Target sequence (a rubrerythrin diiron-binding domain-containing protein): MSHKLNMVNHEMIQEKIGEAIGLEMAAQNAVETLNSRGLLEKEQVEKLSKMKDEAGKQEDEMKELVEELTESDGFDSSKIEEKADETAEKVSQMMDTYLGEDPDTQEALEFLCLAEGGEVTHYEVLNSVAKEVKNKKFGTRVRSILAEEKRHLNLCTKLAKQNATSA

Starting nanobody (VHH) sequence: QVQLVESGGALVQPGGSLRLSCAASGFTFSPFTTSWYRQAPGKEREWVAAIRGFTGSTSYEDSVKGRFTISRDDARNTVYLQMNSLKPEDTAVYYCARRVFVDGDFDDYWGQGTQVTVSS

A model of the two together, with the target as the first chain:
């Protein structure tokens, strides 16, 4: 067995938790911003608003879990909050860069695909280290959210495909 | 490009109040962290207050705590600094800065500044 498999850094897991919360915050901001800029059509807005609400629930669930983790695993909630804020800001700037000055609906939907794909990957990594966390709720919560993020990626992918073929 | 424009600086008497504004224009997405800094003549620019982008948490330099309040109006894409109980020591050019992510790290975009003068 390699040394890597036995050495999971408490700080690394703490950072990944913060990043997960930040990604949920960024996803909500992305849907809201793209809609406010007129980049989403009415049916797309309706479906993506439900995704936005689910991301808000996921953010709240992770934050609630963090309170338990400070007791059970000694994680630092203020460092997690700081990382979440930093991650959300970074992703929002990445959206600006990706879309550029004159985006269209196709680019907006494809950015959401990239963002949701990143969330799936992030929760996959969290799941792979879940056994290193003493609190047993952590792994269960991560897997539940991961399933939801896969549905969100599928939704964004479907919308992007539909939009591409309606020209 | 993002442009930041500070306004609201004026000449006031000690004990007075002012509200500074930091308006962002151009292609910007709220929320992001905004800070106020100030620079008195012959001194280094110093941090005054900040409001974090997504959490909305605020922080203040000790000498202004209780007198200054930072706030944000997302509908107007504007951050404010309410300054009460002004003292001559608060005389400075006030700058707003918005945190940006550049080359794998955070940096600041700066406005041009607005002059606050507190004198008898």
């Amino acid at each position: 067995m390699s040394h890597k498999l036995n050495m999971v850094n408490h700080e690394m897991i703490q950072e990944k938790i913060g990043e997960a919360i930040g990604l949920e915050m960024a996803a909500q901001n992305a849907v809201e911003t793209l809609n406010s800029r007129g980049l989403l059509e009415k049916e797309q807005v309706e479906k993506l608003s439900k995704m936005k609400d689910e991301a808000g629930k996921q953010e709240d669930e992770m934050k609630e879990l963090v309170e338990e983790l400070t007791e059970s695993d000694g994680f630092d909630s203020s460092k997690i909050e700081e990382k979440a804020d930093e991650t959300a800001e970074k992703v929002s700037q990445m959206m600006d860069t990706y879309l550029g000055e004159d985006p269209d609906t196709q680019e907006a939907l494809e950015f959401l695909c990239l963002a949701e794909g990143g969330e799936v990957t992030h929760y996959e990594v969290l799941n792979s280290v879940a056994k290193e966390v003493k609190n047993k709720k952590f792994g269960t919560r991560v897997r539940s959210i991961l399933a939801e993020e896969k549905r969100h990626l599928n939704l964004c992918t479907k919308l992007a495909k539909q939009n591409a073929t309606s020209a | 490009q993002v442009q930041l424009v500070e306004s609201g600086g004026a000449l006031v008497q000690p004990g007075g109040s002012l509200r500074l504004s930091c308006a962002a224009s151009g292609f910007t997405f709220s929320p992001f962290t905004t800070s106020w800094y100030r620079q008195a003549p012959g001194k280094e620019r110093e941090w005054v207050a900040a409001i974090r982008g997504f959490t909305g948490s605020t922080s203040y330099e000790d000498s202004v705590k209780g007198r200054f309040t930072i706030s944000r109006d997302d509908a107007r894409n504007t951050v404010y600094l309410q300054m009460n109980s002004l003292k001559p020591e608060d005389t400075a050019v006030y700058y707003c800065a918005r945190r940006v992510f550049v080359d794998g790290d955070f940096d600041d975009y700066w406005g041009q500044g607005t002059q606050v003068t507190v004198s008898s």

The site was largely helical. An acidic stretch of the target, including E81, D85, E86 and E89, faced much of the binder's CDR2 and CDR3. Binder F54 lay against target M25, N29, A88 and E89, while F29 in CDR1 lay against target T33, R37, M95 and D96.

Residues are numbered sequentially along each chain, not by an antibody scheme. All mutations were in the binder, and each mutant was built from and compared with the best design so far, the incumbent. Every structure and binding effect came from computation rather than experiment.

## Mutant 1: G53A+F101V+D107E

In the starting design, G53 made a backbone hydrogen bond to target E89, F101 rested on target K90 with a backbone hydrogen bond to Q93, and D107 had no stable contact. With G53A+F101V+D107E, predicted binding improved, and this mutant became the incumbent.

A53 lay against target E89, V101 touched target K90 and Q93 and kept the backbone bond, and E107 stayed out of contact. Binder F27, T28 and G104 gained contacts with target E101, D96 and K90, respectively. Compact nonpolar side chains may have fitted the helix better, but no single mutation could be credited.

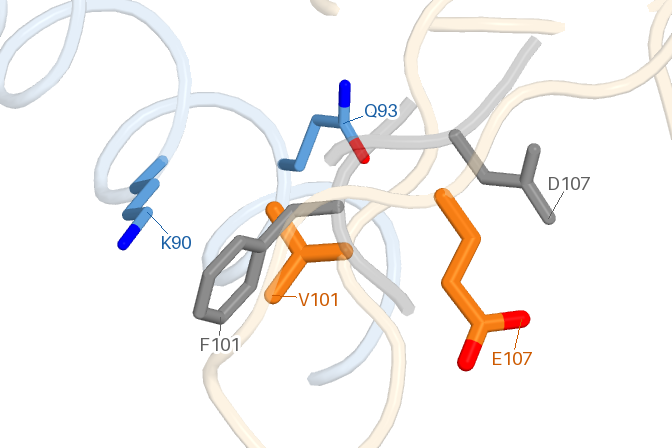
F101V and D107E are shown with old side chains in gray, new ones in orange, and target K90 and Q93 in blue. In every panel, a dashed line is a polar contact in that particular model; the description keeps to bonds found in a majority of the models.

## Mutant 2: F29L+S30G+A53G

F29 now sat among target T33, R37, L39, M95, D96, L99 and P103. S30 touched target S92 and hydrogen-bonded to D96, and A53 met target E89. F29L+S30G+A53G gave a large loss in predicted affinity.

No reliable binding pose emerged. Each side chain became smaller, suggesting lost packing, but the separate effects were unresolved.

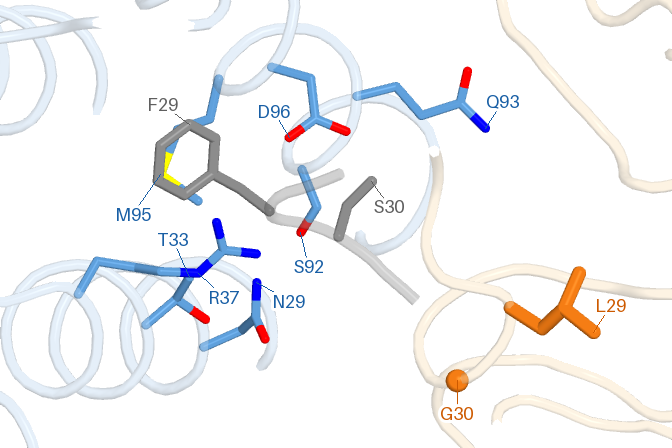
F29L and S30G are overlaid on the incumbent's pose near target T33, R37, S92, M95 and D96.

## Mutant 3: S30R+R52I+F54Y

S30 bonded to target D96, and R52 formed a salt bridge with target E82 and touched D85. F54 contacted target M25, N29, A88, E89 and S92. Binding was modelled for S30R+R52I+F54Y, which hurt it severely.

The binder could not be placed with confidence. Possible causes were crowding at position 30, the lost charge at 52, and a hydroxyl pushed toward the nonpolar target residues M25 and A88.

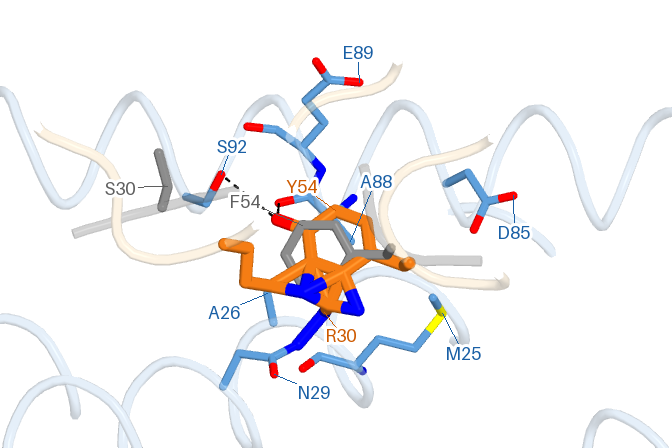
F54Y and S30R are shown with target M25, N29, D85, A88 and S92.

## Mutant 4: F29Y+A53R+F106Y

F29 occupied the patch around target M95, A53 touched target E89, and F106 lay across target E86, E89 and K90. Our model estimated that F29Y+A53R+F106Y greatly diminished binding.

It found no dependable pose. All three mutations added bulk and polarity at packing positions, and any of them might have spoiled the fit.

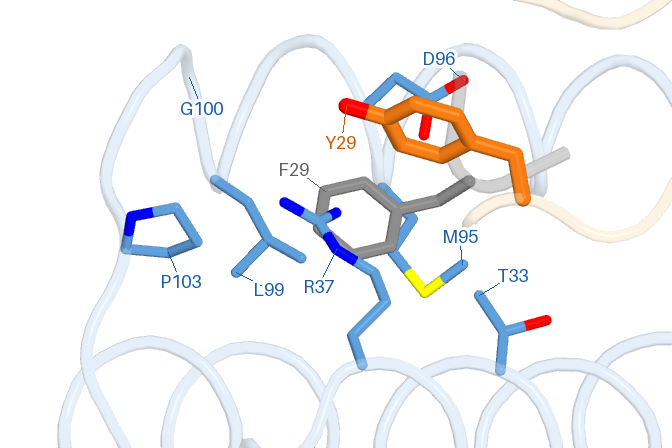
F29Y is shown with target T33, R37, M95, D96 and L99.

## Mutant 5: F29L+V101Y

Besides its packing, F29 made backbone hydrogen bonds to target T33 and D96. V101 touched target K90 and Q93. F29L+V101Y was predicted to weaken binding sharply.

The pose shifted, leaving L29 without a stable contact. Binder F27 and T28 lost their contacts, while P31 and F32 found new ones. Y101 still touched target K90 and kept the backbone bond to Q93, so the damage appeared to centre on CDR1.

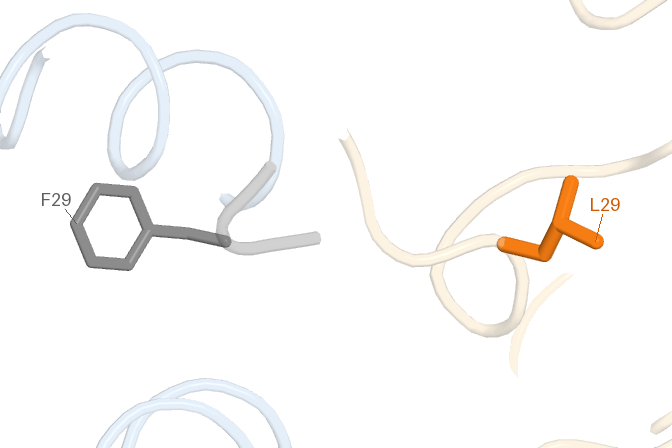
F29L is shown with the old binder overlaid on the new pose.

## Mutant 6: S30P+R52H+R99Y

S30 hydrogen-bonded to target D96, while R52 and R99 formed salt bridges with target E82 and E89, respectively. With S30P+R52H+R99Y, predicted binding weakened greatly.

No convincing complex was obtained. Removing both arginines probably reduced attraction to the acidic helix, and proline lacks the hydrogen-bond donors of serine.

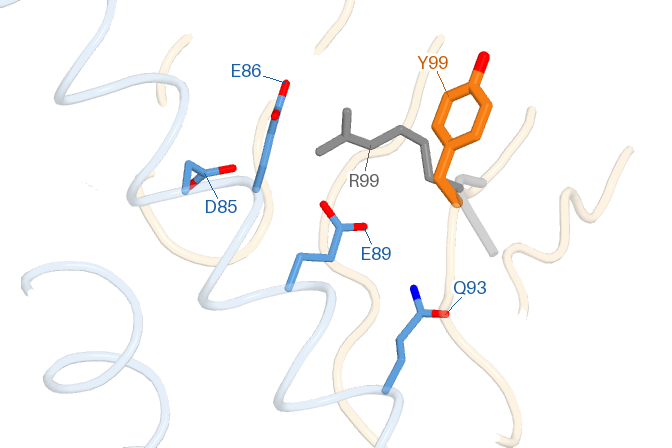
R99Y is overlaid on the incumbent's pose near target D85, E86, E89 and Q93.

## Mutant 7: S30G+A53G

S30 contacted target S92 and D96, and A53 rested on target E89. S30G+A53G led to a loss in predicted affinity.

G30 had no lasting contact, and G53 only grazed target D85. Binder F27 came away from target R37 and E101, and F29 lost its packing against target T33, although F32 and T55 gained contacts. Mutant 2 differed only by F29L and fared worse, which suggested that the ring at position 29 helped hold the pose.

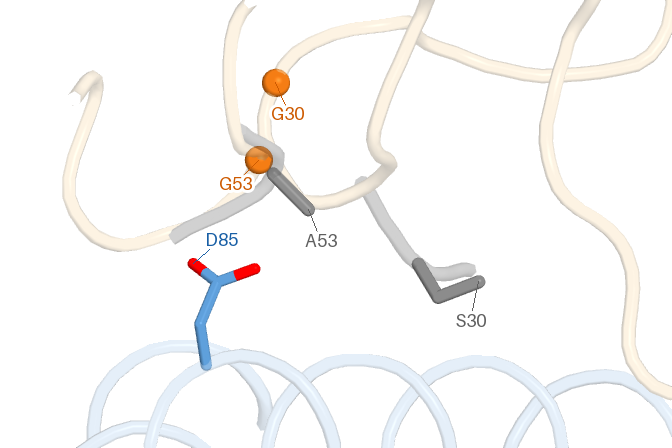
S30G and A53G are shown with target D85, the old binder overlaid on the new pose.

## Mutant 8: F27N+V101W

F27 lay against target R37 and E101, and V101 against target K90 and Q93. Binding was computed for F27N+V101W, which neither helped nor hurt appreciably, so the incumbent stayed.

N27 only brushed target R37. W101 kept the contact with target K90 and the backbone bond to Q93, though binder G104 lost its bond to K90. Both positions seemed tolerant, unless opposing effects cancelled.

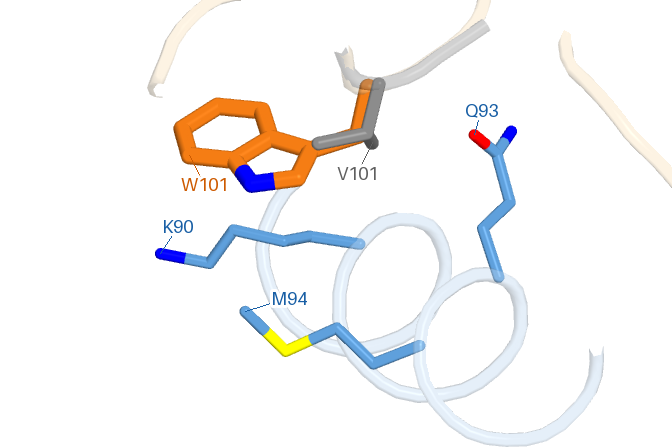
V101W is shown with target K90, Q93 and M94.

## Mutant 9: F54W+F106W

F54 occupied the patch around target M25 and A88, and F106 covered target E86, E89 and K90. Our model estimated that F54W+F106W diminished binding drastically.

The pose became uncertain. Both positions remained aromatic, so the larger indole ring may have been a poor fit at one or both.

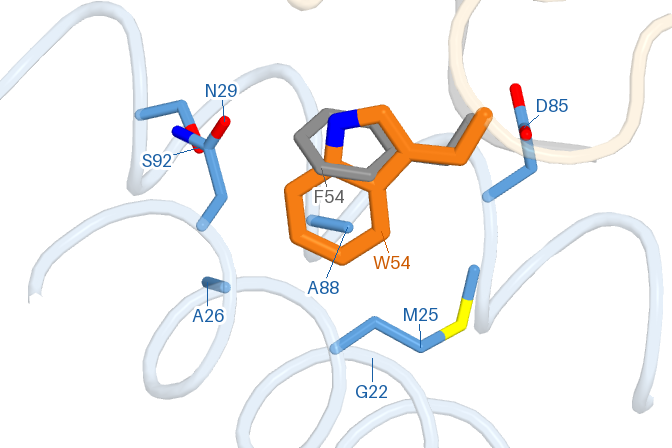
F54W is overlaid on the incumbent's pose near target M25, N29, D85, A88 and S92.

## Mutant 10: R52S+F54G

R52 paired with target E82, and F54 combined its ring contacts with a backbone hydrogen bond to target D85. R52S+F54G was predicted to weaken binding severely.

No trustworthy pose was found. CDR2 had given up both a complementary charge and a broad packing surface, either of which could have explained the loss.

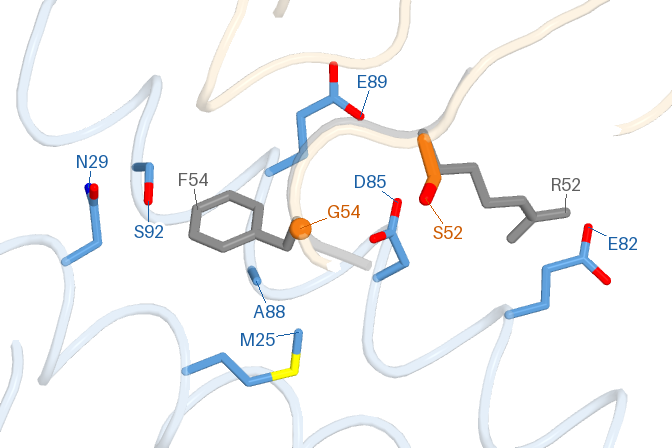
F54G and R52S are overlaid on the incumbent's pose near target M25, E82, D85 and A88.

## Mutant 11: F29L+T55S

F29 reached nonpolar target residues L39, M95 and L99, while T55 touched and hydrogen-bonded to target D85. With F29L+T55S, predicted binding fell steeply.

The model could not settle on a pose. Because serine retains threonine's hydroxyl, F29L was the likelier cause, although T55S was never tested alone.

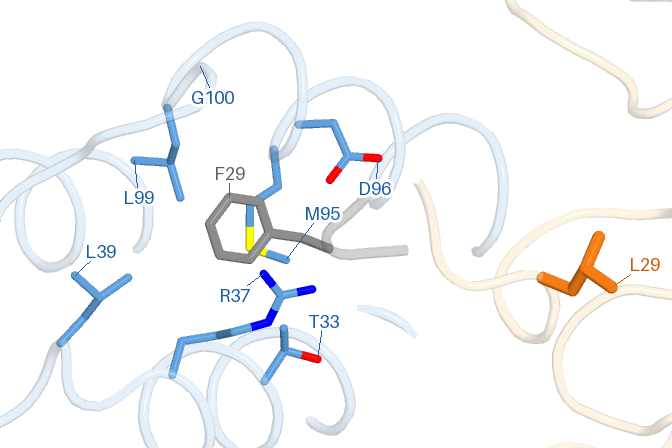
F29L is overlaid on the incumbent's pose near target R37, L39, M95 and L99.

## Mutant 12: S30G+F32Y

S30 hydrogen-bonded to target D96, whereas F32 only skimmed target E89 and Q93. S30G+F32Y produced a gain in predicted affinity and became the incumbent, retaining the mutations of mutant 1.

Y32 lay against target Q93 and hydrogen-bonded to D96, while G30 lightly touched target N29 and S92. F29 gained a backbone bond to target N29 and exchanged packing against target T33 for L34. Binder F27 lost target E101, and T28 its bond to D96. The tyrosine hydroxyl plausibly replaced serine as a partner for D96, a substitute that the earlier S30G mutants lacked.

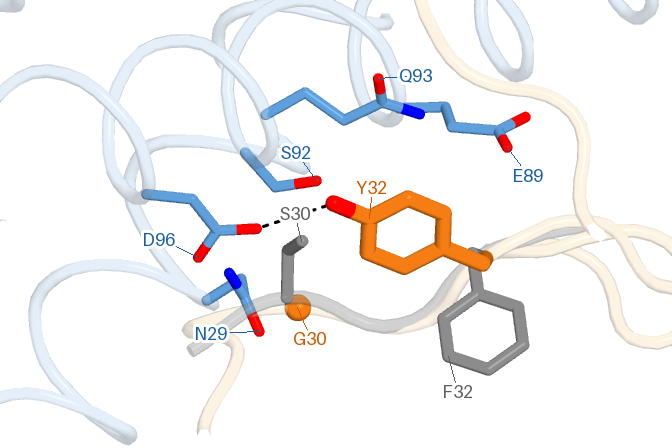
S30G and F32Y are shown with target N29, E89, S92, Q93 and D96.

## Mutant 13: F29Y+Y32Q

F29 sat among target L34, R37, L39, M95, D96 and L99, and Y32 engaged target Q93 and D96. Binding was modelled for F29Y+Y32Q, which hurt it.

Y29 kept the backbone bonds and added a hydrogen bond to target R37, but no longer reached L34 or L39. Q32 made only glancing contact with target E89 and Q93. Poorer nonpolar packing at 29 and the missing bond from 32 to target D96 may both have contributed.

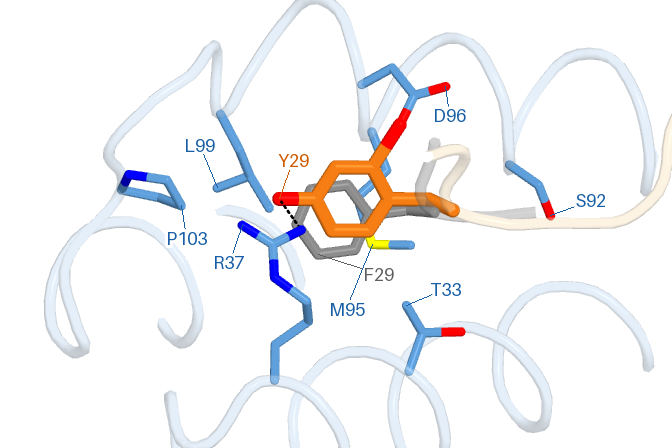
F29Y is shown with target T33, R37, M95, D96 and L99.

## Mutant 14: F29L+V101Y

In this incumbent, F29 made backbone bonds to target N29, T33 and D96, and V101 still touched target K90 and Q93. Our model estimated that F29L+V101Y greatly diminished binding.

As in mutant 5, L29 disengaged while Y101 stayed in contact. Binder F27 lost target R37, and F54 lost its bond to target D85 and its packing against E89. A poor fit at position 29 may therefore have disturbed CDR2 as well.

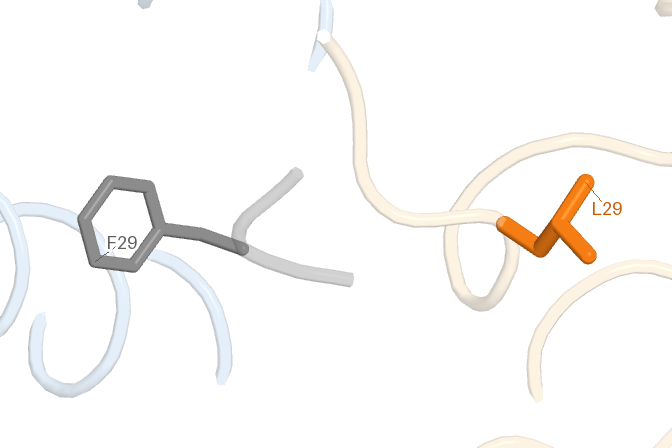
F29L is shown with the old binder superimposed on the new pose.

## Mutant 15: P31Y+V100T

P31 made only faint contact with target N29 and E89, as did V100 with target Q93. P31Y+V100T was predicted to weaken binding sharply.

T100 remained marginal. Y31 contacted target N29, T33, S92, M95 and D96 and hydrogen-bonded to that threonine, but F29 lost its backbone bonds to target N29 and T33 and its packing against L34. The new ring appeared to compete with F29 for the same surface.

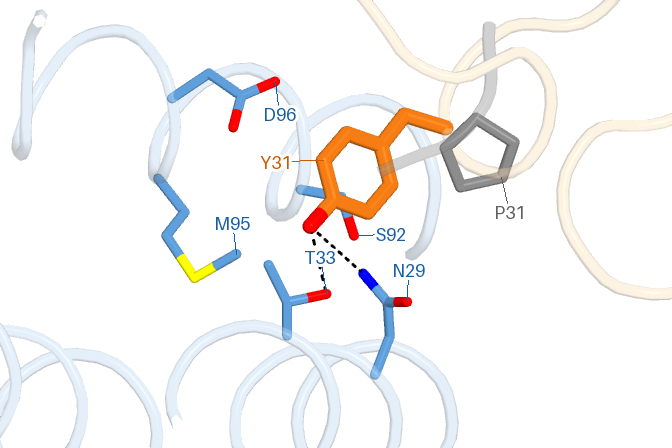
P31Y is shown with target N29, T33, S92, M95 and D96.

## Mutant 16: F27D+F54D

F27 rested on target R37, and F54 on target M25, N29, A88, E89 and S92. With F27D+F54D, predicted binding weakened greatly.

No reliable pose remained. Aspartate at 54 would have removed the ring and put a negative charge near target D85 and E89, a likely penalty, though F27D may have added to it.

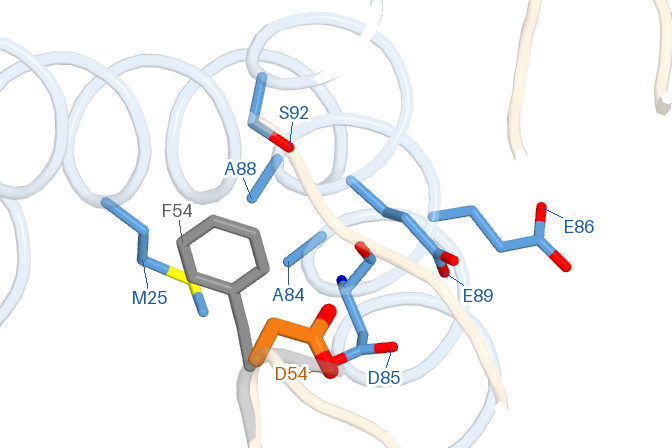
F54D is overlaid on the incumbent's pose near target M25, D85, A88 and E89.

## Mutant 17: F27Y+R52L+V100A

F27 touched target R37, R52 lay against target D85, and V100 grazed target Q93. F27Y+R52L+V100A brought a loss in predicted affinity.

Each new residue kept the same partner. Binder A53 and S57 gained hydrogen bonds to target D85 and E81, respectively, while F29 lost target L34. These contacts did not clearly explain the result, though removing a positive charge near the acidic helix may have mattered.

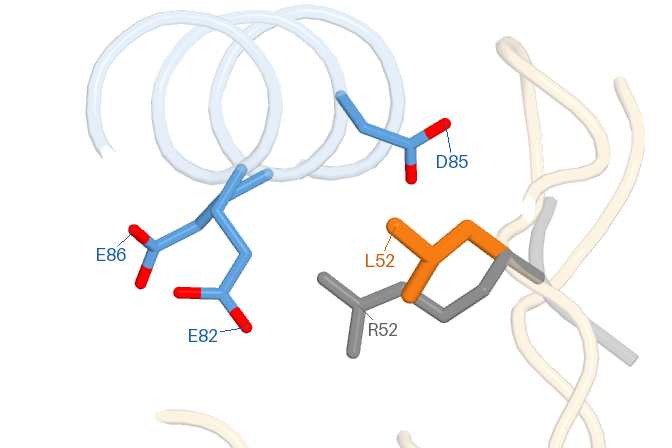
R52L is shown with target E82, D85 and E86.

## Mutant 18: F29L+G30S+Y32F

F29 occupied the patch around target M95, G30 brushed target N29 and S92, and Y32 bonded to target D96. Binding was computed for F29L+G30S+Y32F, which hurt it severely.

The binder could not be reliably placed. Since G30S+Y32F reversed mutant 12, this sequence was mutant 1 with only F29L added. Mutant 1 had a defined pose, so F29L was enough to lose it in that background.

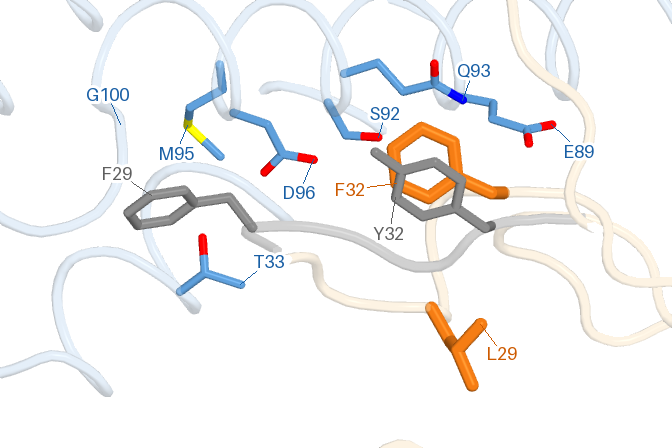
F29L and Y32F are overlaid on the incumbent's pose near target T33, Q93, M95 and D96.

## What the predictions favored

The best design was mutant 12, which carried S30G+F32Y+G53A+F101V+D107E. Its predicted binding was far better than that of the starting design, and its interface was modelled with moderate confidence.

Final nanobody sequence: QVQLVESGGALVQPGGSLRLSCAASGFTFGPYTTSWYRQAPGKEREWVAAIRAFTGSTSYEDSVKGRFTISRDDARNTVYLQMNSLKPEDTAVYYCARRVVVDGDFEDYWGQGTQVTVSS

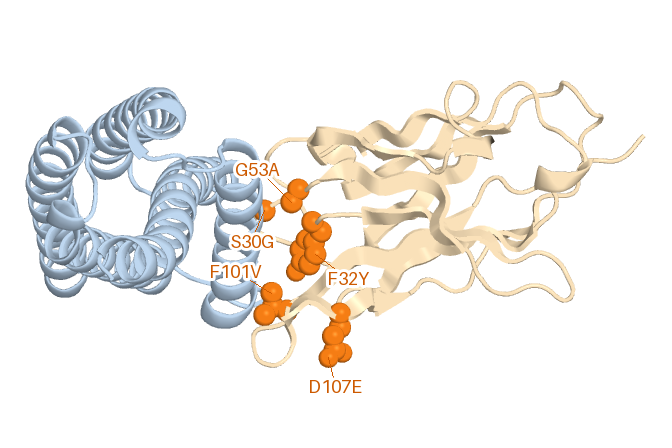
The final complex is shown with the target in pale blue, the binder in pale orange, and side chains that differ from the start as orange spheres.

The predictions favored phenylalanine at binder positions 29 and 54, the first against target L34, L39, M95 and L99 and the second against target M25 and A88. The evidence was firmest for F29. Every replacement of F54 also fared badly, but always alongside other mutations.

Around these anchors, the favored binder offered hydrogen-bonding or positive partners to the target's acidic residues: Y32 to D96, binder T33 and R99 to E89, and T55 and R52 near D85. It paired Y32 with glycine at 30, and laid a small A53 and an aromatic F106 against the helix. Positions 27 and 101 appeared more permissive, with the backbone bond from 101 to target Q93 surviving every side chain tried.

The predictions argued most clearly against leucine at 29. With less certainty, because the mutations came in combination, they also disfavored a bulky residue at 31, removal of the arginines facing the acidic helix, and any smaller, larger or more polar substitute for F54.